Designing an antibody Fv against the PpiC domain of PrsA

A lysine projects from a helix in the PpiC domain of the foldase PrsA from Streptococcus mutans serotype c, offering a binder both a charged tip and a long hydrocarbon stem. The starting antibody Fv is modelled around this side chain. All structures and outcomes described here are computational predictions, and none has been tested by experiment.

Target sequence: KPEVTAQVIQLDSEDKAKSVLEEAKADGADFAKIAKDNTKGDKTEYSFDSGSTNLPSQVLSAALNLDKDGVSDVIKASDSTTYKPVYYIVKITK

Starting Fv: VH: QVQLVQSGAEVKKPGASVKVSCKASGYTFTRYFINWVRQAPGQGLEWMGEIYPKSGSPYYDEKFQGRVTMTRDTSISTAYMELSRLRSDDTAVYYCARGAPGQGFTLDYWGQGTTVTVSS VL: DIQMTQSPSFLSASVGDRVTITCRASQSISTNLAWYQQKPEKAPKRLIYKASTLSSGVPSRFSGSGSGTEFTLTISSLQPEDFATYYCQQTYSTPYTFGQGTKLEIK

In silico complex, binder last:
């Protein structure tokens, strides 16, 4: 219910997302740097709560069930502009 | 340390197929995509497709769909690209290159290239 | 597919010059752009990824900038070993297309 802040990685295939997730879960991984270097686009930090619309509903739902420092599995959603699949990985930071 | 070593040059006739190998060493083969990029004489780089060795799933540029097959053998850390129904305009140097998941899947290490000449 | 157009296609310059090469995308690719250097009969070498991040081991005279549809690669003080062909590549959406290349020659 409180607003959370997360690092979000957007990728154009499920396999790319799985490979990035493996890197992101490694000991000592810098998730923020991995997100910055891999995400589709230039924005990696998002703040949201259950009423927000700045991320797809599938992503919001999965992210809001994580504890602080939690990392999601790969989340499949759709780009609202192109209707192509977009794959997300989220880490809660606040 | 990271190396991608490709098979040797090939001369083929139109209509034949060619299969180029790319042996990886110095890293965990299944963690990085392998891309295939070609370069015709005097021309620029042309992206052909990629394969994720862990899953074996490829993605092909549409212009090669139906003629290209990308595979791998994880037991010997080797990727393959096969191009069928060869034409003279398939004459090119074919490169494999590693896509780095920590660096946006850009191509951080490249093989030495394999020259394929298609002539009648 | 996203088309990448480089300019100029050919550039002649002297050692010590400041050189700028541009790359234009047919649609926004945000910052998902890499630059490669290729010397004759050699495989390309990655210089920059994510528009502006310098690859390990690449001299600091190389820099990249841009976002959206317009990108630049800058060499601040050209060295003899920098005469090569340069390519941009978008990694926003598959197929990951390259620009047509910019050949940089000694004046």
């Amino acid at each position: 219910k409180p607003e959370v802040t997360a690092q979000v990685i957007q990728l154009d295939s499920e396999d790319k997302a799985k490979s990035v997730l493996e890197e992101a879960k490694a000991d000592g991984a810098d998730f923020a740097k991995i997100a910055k270097d891999n995400t589709k686009g230039d924005k990696t930090e998002y703040s949201f709560d259950s009423g927000s619309t700045n991320l797809p509903s599938q992503v919001l739902s999965a992210a809001l069930n994580l504890d602080k420092d939690g990392v999601s599995d790969v989340i499949k959603a759709s780009d609202s502009t192109t209707y192509k699949p977009v794959y997300y990985i989220v880490k809660i930071t606040k | 340390q990271v190396q991608l070593v490709q098979s040797g040059a090939e001369v083929k006739k139109p209509g034949a197929s060619v299969k180029v190998s790319c042996k990886a060493s110095g890293y965990t083969f299944t963690r990085y995509f392998i891309n295939w990029v070609r370069q015709a004489p005097g021309q620029g780089l042309e992206w052909m497709g990629e394969i994720y060795p862990k899953s074996g799933s490829p993605y092909y540029d549409e212009k090669f769909q139906g003629r290209v097959t990308m595979t791998r053998d994880t037991s010997i850390s080797t990727a393959y690209m096969e191009l069928s129904r060869l034409r003279s305009d398939d004459t090119a140097v074919y490169y494999c290159a590693r896509g780095a998941p920590g660096q946006g899947f850009t191509l951080d290490y490249w093989g030495q290239g394999t020259t394929v000449t298609v002539s009648s | 597919d996203i088309q990448m157009t480089q300019s100029p296609s050919f550039l002649s310059a002297s050692v010590g010059d400041r050189v700028t090469i541009t790359c234009r995308a047919s649609q926004s690719i945000s910052t998902n752009l890499a630059w490669y250097q290729q010397k004759p009969e050699k495989a390309p070498k990655r210089l920059i990824y994510k528009a502006s991040t310098l690859s390990s081991g690449v001299p600091s005279r190389f820099s990249g900038s841009g976002s959206g549809t317009e990108f630049t690669l800058t060499i601040s003080s050209l060295q003899p070993e920098d005469f090569a062909t340069y390519y941009c590549q978008q990694t926003y959406s598959t197929p990951y297309t390259f620009g047509q290349g910019t050949k940089l020659e000694i004046k």

Binder residues carry the prefix H: for the heavy chain or L: for the light chain, and target residues have no prefix. Numbering runs sequentially along each chain rather than following an antibody scheme.

The lysine, Lys16, forms a salt bridge with H:Glu50 and lies against H:Phe33, H:Phe105 and L:Tyr96. Heavy-chain loops cover its helix from Asp15 to Glu23, while the light chain and CDR-H3 meet the stretch from Lys36 to Asp42. Each variant is made from, and compared with, the best design so far, called the parent.

1. H:Lys54→His replaces a CDR-H2 lysine that forms a salt bridge with Glu22. The variant ranks about level with the parent, which is retained. Histidine makes no lasting contact with the target, while H:Phe33 and H:Phe105 pick up contact with Ser19. The lost bridge may be worth little because H:Arg31 also pairs with Glu22.

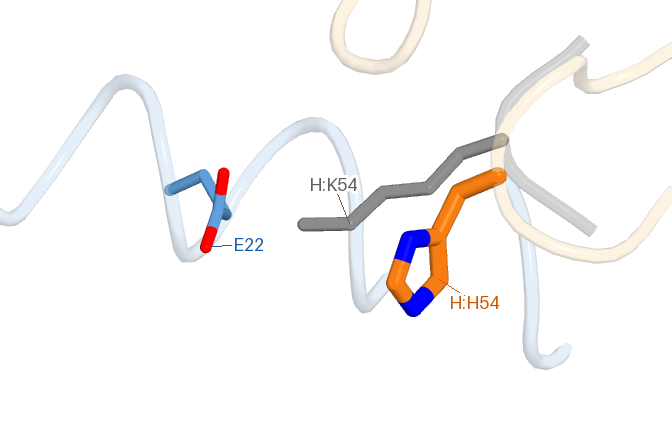
H:Lys54→His beside Glu22, with the old side chain in gray, the new one in orange and the target in blue. Here and below, any dashes link polar atoms that lie close in one sampled model; the text follows the consensus of the predictions, so the two can differ.

2. L:Asn32→Thr alters a CDR-L1 residue that hydrogen-bonds to the backbone of Thr39. Predicted affinity is essentially unchanged, and the mutation is not kept. Threonine, whose polar group has a shorter reach, loses steady contact with the target, suggesting that this hydrogen bond is dispensable.

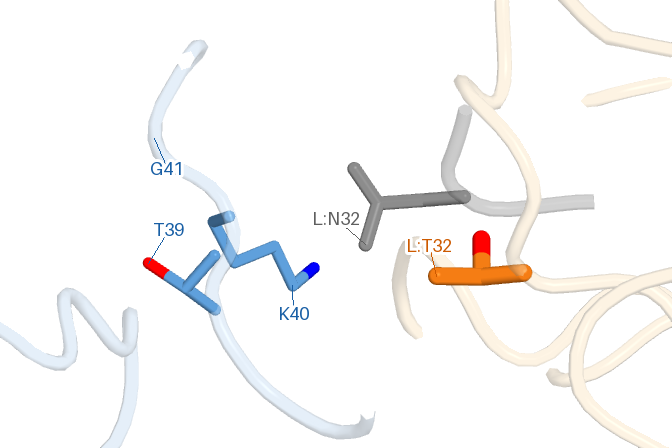
L:Asn32→Thr with Thr39, Lys40 and Gly41.

3. H:Phe33→Arg + H:Ser57→Asn changes a ring resting on Asp15 and Lys16 and a serine that only grazes Asp15. The pair is predicted to destabilize the complex and is dropped. Both new residues hydrogen-bond to Asp15, but the pose shifts and H:Arg31 loses its bridge to Glu22. The positive charge of H:Arg33 now lies close to Lys16, making repulsion a likely cause, although the mutations are not tested separately.

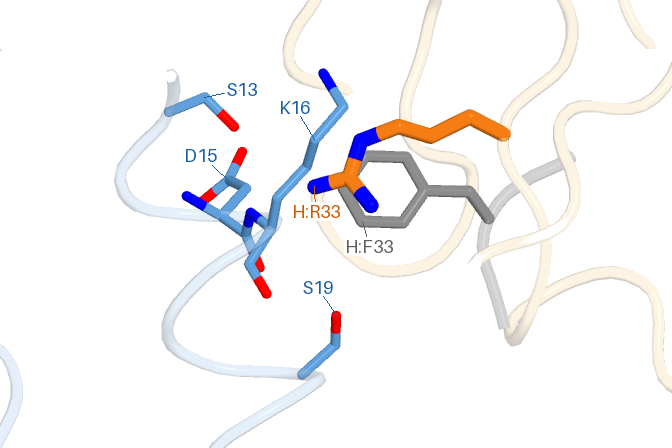
H:Phe33→Arg with Ser13, Asp15, Lys16 and Ser19.

4. H:Tyr52→Phe + H:Gly104→Gln + L:Ser93→Asp spans three loops. The tyrosine lies on Asp15 and Ser19, the glycine backbone hydrogen-bonds to Asp37 and Asn38, and the serine brushes Asp12 and Lys84. This variant outperforms the parent in silico and replaces it. H:Phe52 preserves the ring contacts, and H:Gln104 keeps the backbone bond to Asp37. L:Asp93 pairs with Lys40, though near the like-charged Asp12, and L:Lys50 gains a salt bridge to Asp37. Better charge pairing or the removal of a hydroxyl from the interface could help, but no single mutation can be credited.

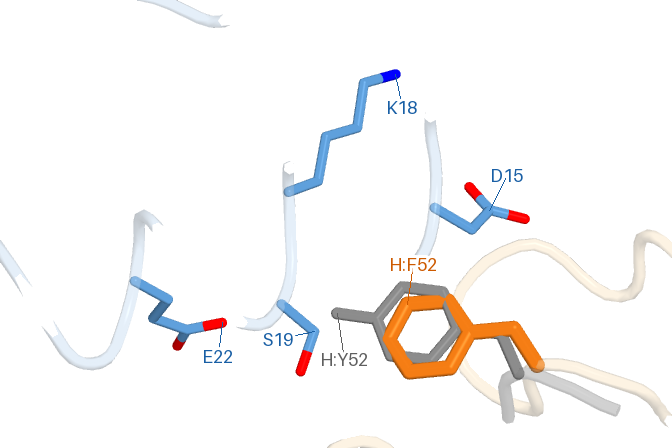
H:Tyr52→Phe with Asp15, Lys18, Ser19 and Glu22.

5. H:Phe33→Tyr + H:Phe52→Asn alters two rings on the helix, the first touching Asp15 and Lys16, the second Asp15 and Ser19. The variant is predicted to bind worse and is discarded. H:Tyr33 keeps its packing and adds a hydrogen bond to the Lys16 backbone, whereas H:Asn52 scarcely reaches the helix. Loss of the broad ring surface at H:52 is the simpler explanation, though the added hydroxyl may also carry a cost.

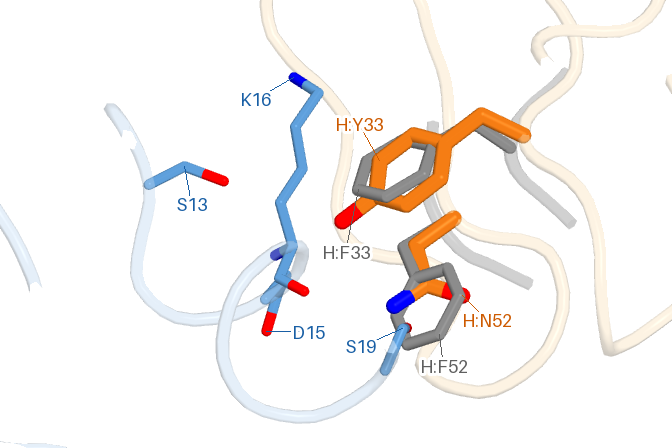
H:Phe33→Tyr + H:Phe52→Asn with Ser13, Asp15, Lys16 and Ser19.

6. L:Thr94→Tyr + L:Tyr96→Lys changes two CDR-L3 residues that hydrogen-bond to Asp12, the first through its backbone; L:Tyr96 also bonds to and rests on Lys16. The ranking hardly moves, so the parent stays. L:Lys96 forms a salt bridge with Asp12 but sits near the positive Lys16, while L:Tyr94 takes over the hydrogen bond to Lys16. Gains and losses plausibly cancel.

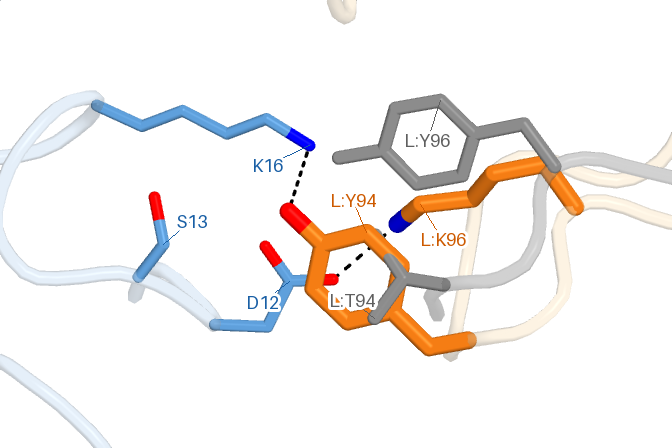
L:Thr94→Tyr + L:Tyr96→Lys with Asp12, Ser13 and Lys16.

7. H:Gln103→His exchanges a CDR-H3 residue in glancing contact with Asp37 and Asn38. The variant performs like the parent in silico and is not adopted. Histidine merely brushes Asp37, so neither side chain appears to contribute much here.

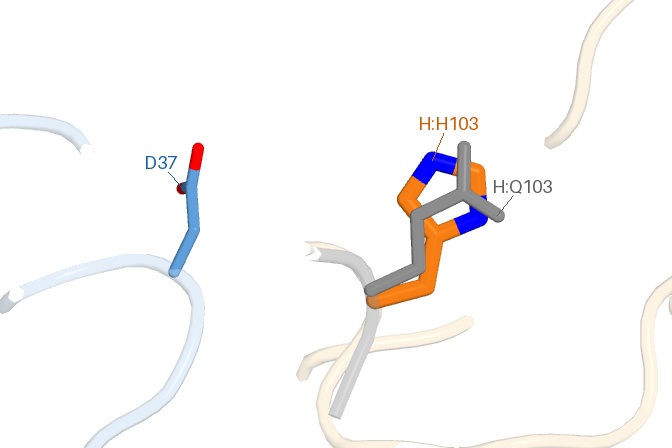
H:Gln103→His beside Asp37.

8. H:Phe52→Ser + L:Thr31→His + L:Asp93→Trp replaces the ring on Asp15 and Ser19, a threonine skimming Asp42, and the aspartate paired with Lys40. Predicted affinity is slightly lower, and the parent stands. H:Ser52 touches Asp15 but not Ser19, L:His31 hydrogen-bonds to Asp42, and L:Trp93 spreads over Asp12, Lys84 and Val86. These light-chain contacts may partly compensate for the missing ring.

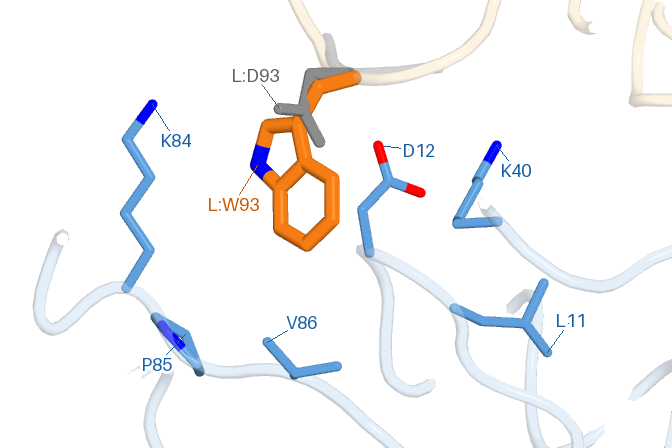
L:Asp93→Trp with nearby residues including Asp12, Lys40, Lys84 and Val86.

9. H:Arg31→Ser + H:Lys54→Arg + L:Lys50→His changes three basic residues. In this parent the arginine only grazes Ser19, while the lysines pair with Glu22 and Asp37, respectively. The set is predicted neither to stabilize nor to destabilize the complex appreciably, and is left behind. H:Ser31 still grazes Ser19 and H:Arg54 maintains its bridge, but L:His50 gives up Asp37. That pairing seems either minor or offset by new contacts, including a bridge from L:Asp93 to Lys84.

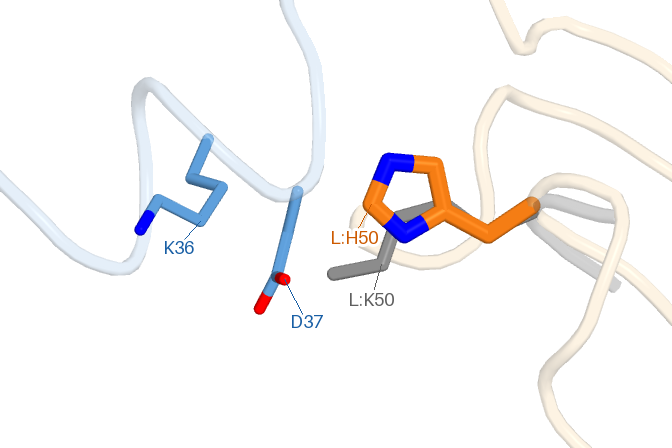
L:Lys50→His with Lys36 and Asp37.

10. H:Pro53→Phe + H:Gly99→Ser enlarges residues in CDR-H2 and CDR-H3 that have no persistent target contact. The variant ranks alongside the parent without displacing it. Neither new side chain engages the target. H:Pro101 gains contact with Ser19 and Val20, and H:Phe105 with Leu11, apparently to little net effect.

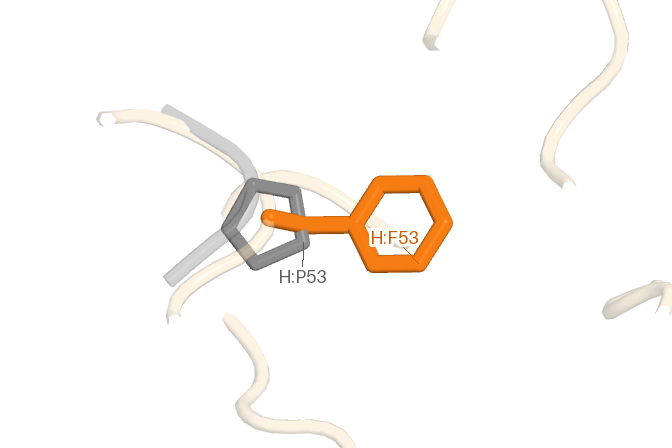
H:Pro53→Phe, with no target residue near enough to show.

11. H:Gly99→Ser + H:Gln103→Asn + L:Asp93→Ser alters a noncontacting glycine, the glutamine skimming Asp37 and Asn38, and the partner of Lys40. Predicted binding is much the same, and the parent is kept. Neither new heavy-chain residue holds a target contact, and L:Ser93 only brushes Asp12 and Lys40. Removing the aspartate costs an attraction to Lys40 but also relieves a likely repulsion from Asp12, which may balance it.

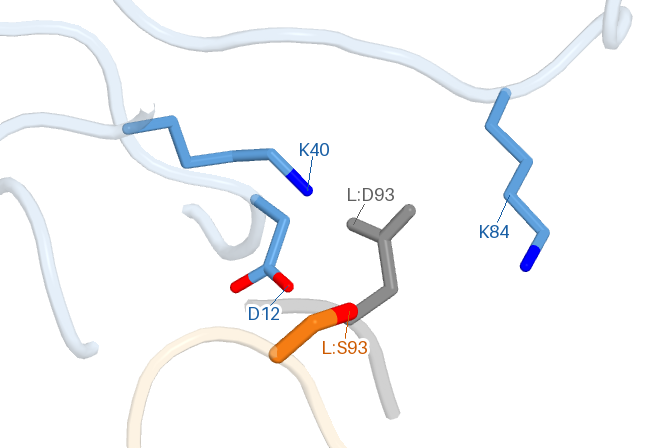
L:Asp93→Ser with Asp12, Lys40 and Lys84.

12. H:Gly102→His + H:Gln104→Ala changes CDR-H3 residues whose backbones hydrogen-bond to Asn38 and Asp37, respectively. No clear difference emerges in silico, and neither mutation is retained. H:His102 leans on Glu23 instead, while the H:Ala104 backbone bonds to both Asp37 and Asn38. Glycine, glutamine and alanine can all make the main-chain bond to Asp37, which may explain the tolerance at H:104.

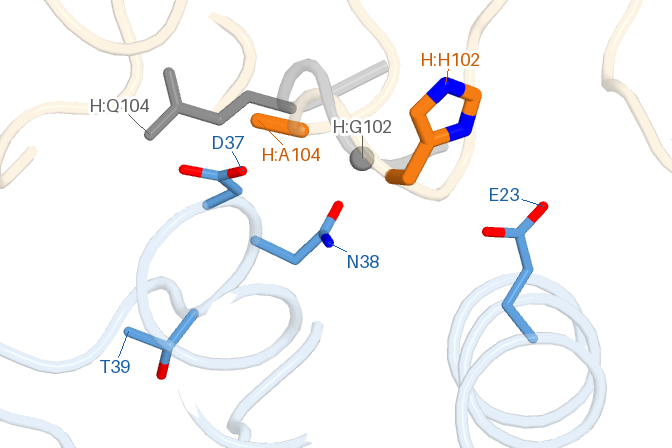
H:Gly102→His + H:Gln104→Ala with Glu23, Asp37, Asn38 and Thr39.

13. H:Ile34→Ala + L:Asp93→Ser trims a CDR-H1 residue lacking steady target contact and removes the aspartate that bridges to Lys40. Predicted affinity holds about steady, leaving the parent in place. H:Ala34 stays off the target, and L:Ser93 makes only marginal contacts. With serine restored twice at no evident cost, the aspartate is unlikely to account alone for the gain in variant 4.

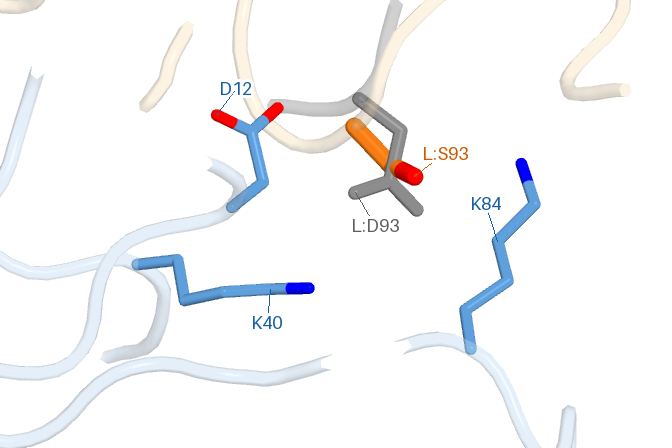
L:Asp93→Ser among Asp12, Lys40 and Lys84.

14. H:Ala100→Gly removes a methyl group from a CDR-H3 position with no lasting target contact. This mutation is predicted to stabilize the complex, and the variant becomes the parent. Glycine does not engage the target either, but L:Asn32 now lies against Lys40, and the L:Tyr92 backbone hydrogen-bonds to the same lysine. The effect seems indirect: the wider range of backbone angles open to glycine may let neighboring loops settle differently.

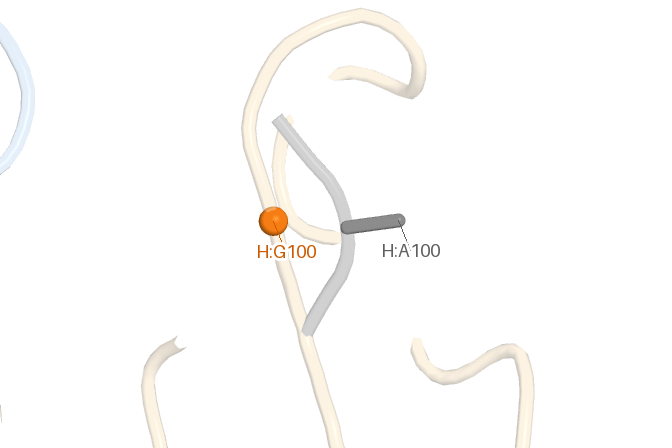
H:Ala100→Gly, with no target residue within drawing range.

15. H:Phe29→Ser replaces a CDR-H1 ring that makes no steady contact with the target. The variant underperforms in silico and is set aside. Serine also stays off the target, and although H:Thr30 and H:Arg31 gain contacts on the helix, both newly acquired Lys40 contacts disappear. Phenylalanine here commonly anchors CDR-H1 in the antibody core, so lost internal support is a plausible cause.

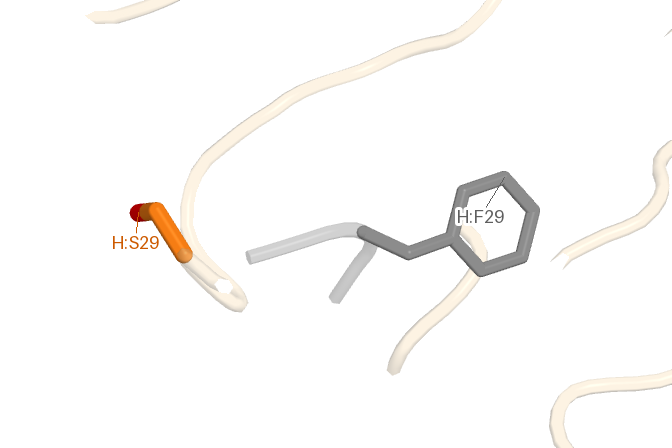
H:Phe29→Ser, with the old binder superimposed on the new pose and no target residue close enough to draw.

16. H:Pro53→Phe + H:Gln103→His changes the noncontacting CDR-H2 proline and the glutamine that grazes Asp37 and Asn38. Together they rank worse, and the parent remains. H:Phe53 has no steady partner and H:His103 only skims Asp37, while L:Ser30 loses hydrogen bonds to Gly41 and Asp42. Contacts at the mutated sites do not explain the result. Both mutations are tolerated in earlier variants, so their combination or the presence of H:Gly100 may matter.

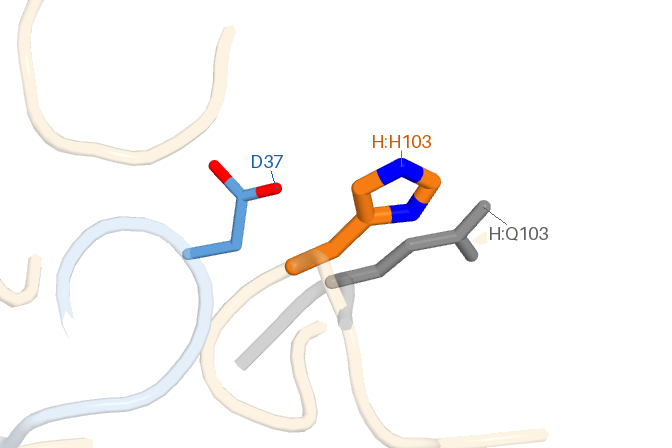
H:Gln103→His next to Asp37.

17. H:Pro101→Leu + L:Lys50→Arg + L:Tyr92→Trp replaces a proline seated on Val20 and Glu23, the lysine paired with Asp37, and a tyrosine lying along Lys40. Predicted affinity is far lower, and the variant is rejected. L:Arg50 keeps the salt bridge and L:Trp92 keeps the Lys40 contacts, but H:Leu101 meets the helix only loosely and H:Phe105 loses Val20. Proline's compact, rigid ring may be what seats CDR-H3, although this triple mutant cannot establish that.

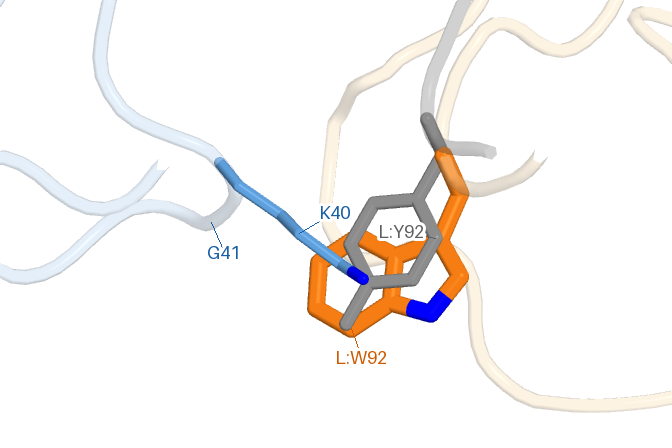
L:Tyr92→Trp with Lys40 and Gly41.

18. L:Asn32→Trp + L:Tyr92→Trp enlarges two residues that both rest against Lys40. The variant is predicted to bind slightly better and is carried forward. Both indole rings contact Lys40, L:Trp32 also reaches Asn38, and the backbone bond from L:92 survives. Broader coverage of the lysine stem may just outweigh the hydrogen bonds lost by L:Ser30 and L:Thr94. The result also makes L:Trp92 an unlikely sole cause of the drop in variant 17.

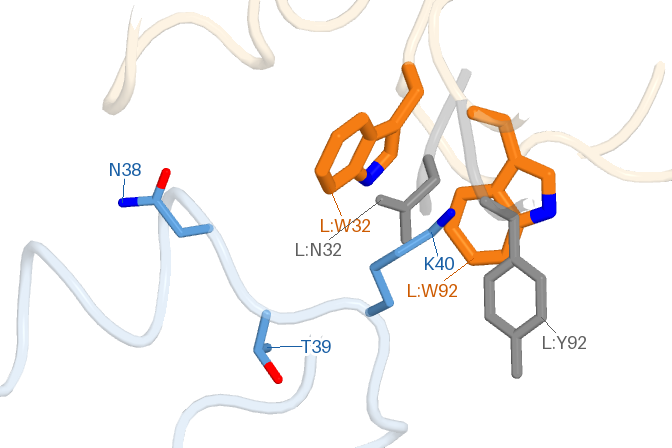
L:Asn32→Trp + L:Tyr92→Trp with Asn38, Thr39 and Lys40.

Variant 18 is the best design overall and ranks far better than the starting Fv. It carries H:Tyr52→Phe + H:Ala100→Gly + H:Gly104→Gln + L:Asn32→Trp + L:Tyr92→Trp + L:Ser93→Asp.

Final Fv: VH: QVQLVQSGAEVKKPGASVKVSCKASGYTFTRYFINWVRQAPGQGLEWMGEIFPKSGSPYYDEKFQGRVTMTRDTSISTAYMELSRLRSDDTAVYYCARGGPGQQFTLDYWGQGTTVTVSS VL: DIQMTQSPSFLSASVGDRVTITCRASQSISTWLAWYQQKPEKAPKRLIYKASTLSSGVPSRFSGSGSGTEFTLTISSLQPEDFATYYCQQTWDTPYTFGQGTKLEIK

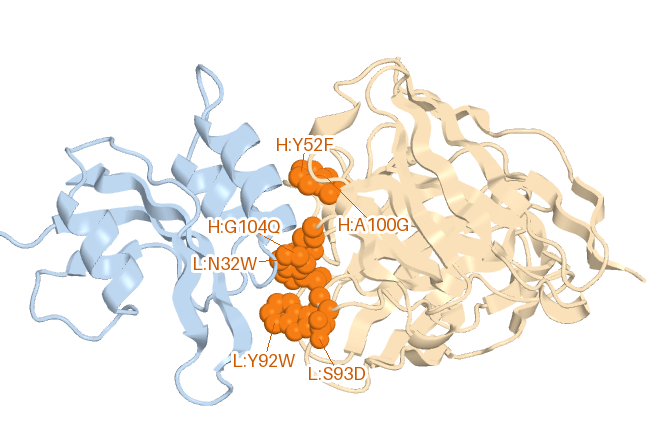
The final complex, with the target in pale blue, the binder in pale orange and side chains that differ from the start as orange spheres.

Against this target, the predictions favor rings laid over the helix and around two lysines. At Lys16, the best design keeps H:Phe33, H:Phe105 and L:Tyr96, with H:Glu50 supplying the countercharge, although H:Glu50 and H:Phe105 are never varied. Along the helix, the favored residues are an aromatic at H:52, over Asp15 and Ser19, and proline at H:101, over Ser19, Val20 and Glu23. Glycine at H:100 is the only improvement traced to a single mutation. Around Lys40, paired tryptophans at L:32 and L:92 add a small predicted benefit.

Several polar contacts appear negotiable, including the salt bridges from H:54, L:50 and L:93, and CDR-H3 meets Asp37 and Asn38 mainly through its backbone. The predictions disfavor variants that put a positive charge at H:33 beside Lys16, shrink H:52 to a small polar residue, or exchange H:Pro101 for leucine, though each change is seen only alongside others. They also favor keeping H:Phe29 and, less certainly, H:Pro53, which probably shape the binding loops without holding the target themselves.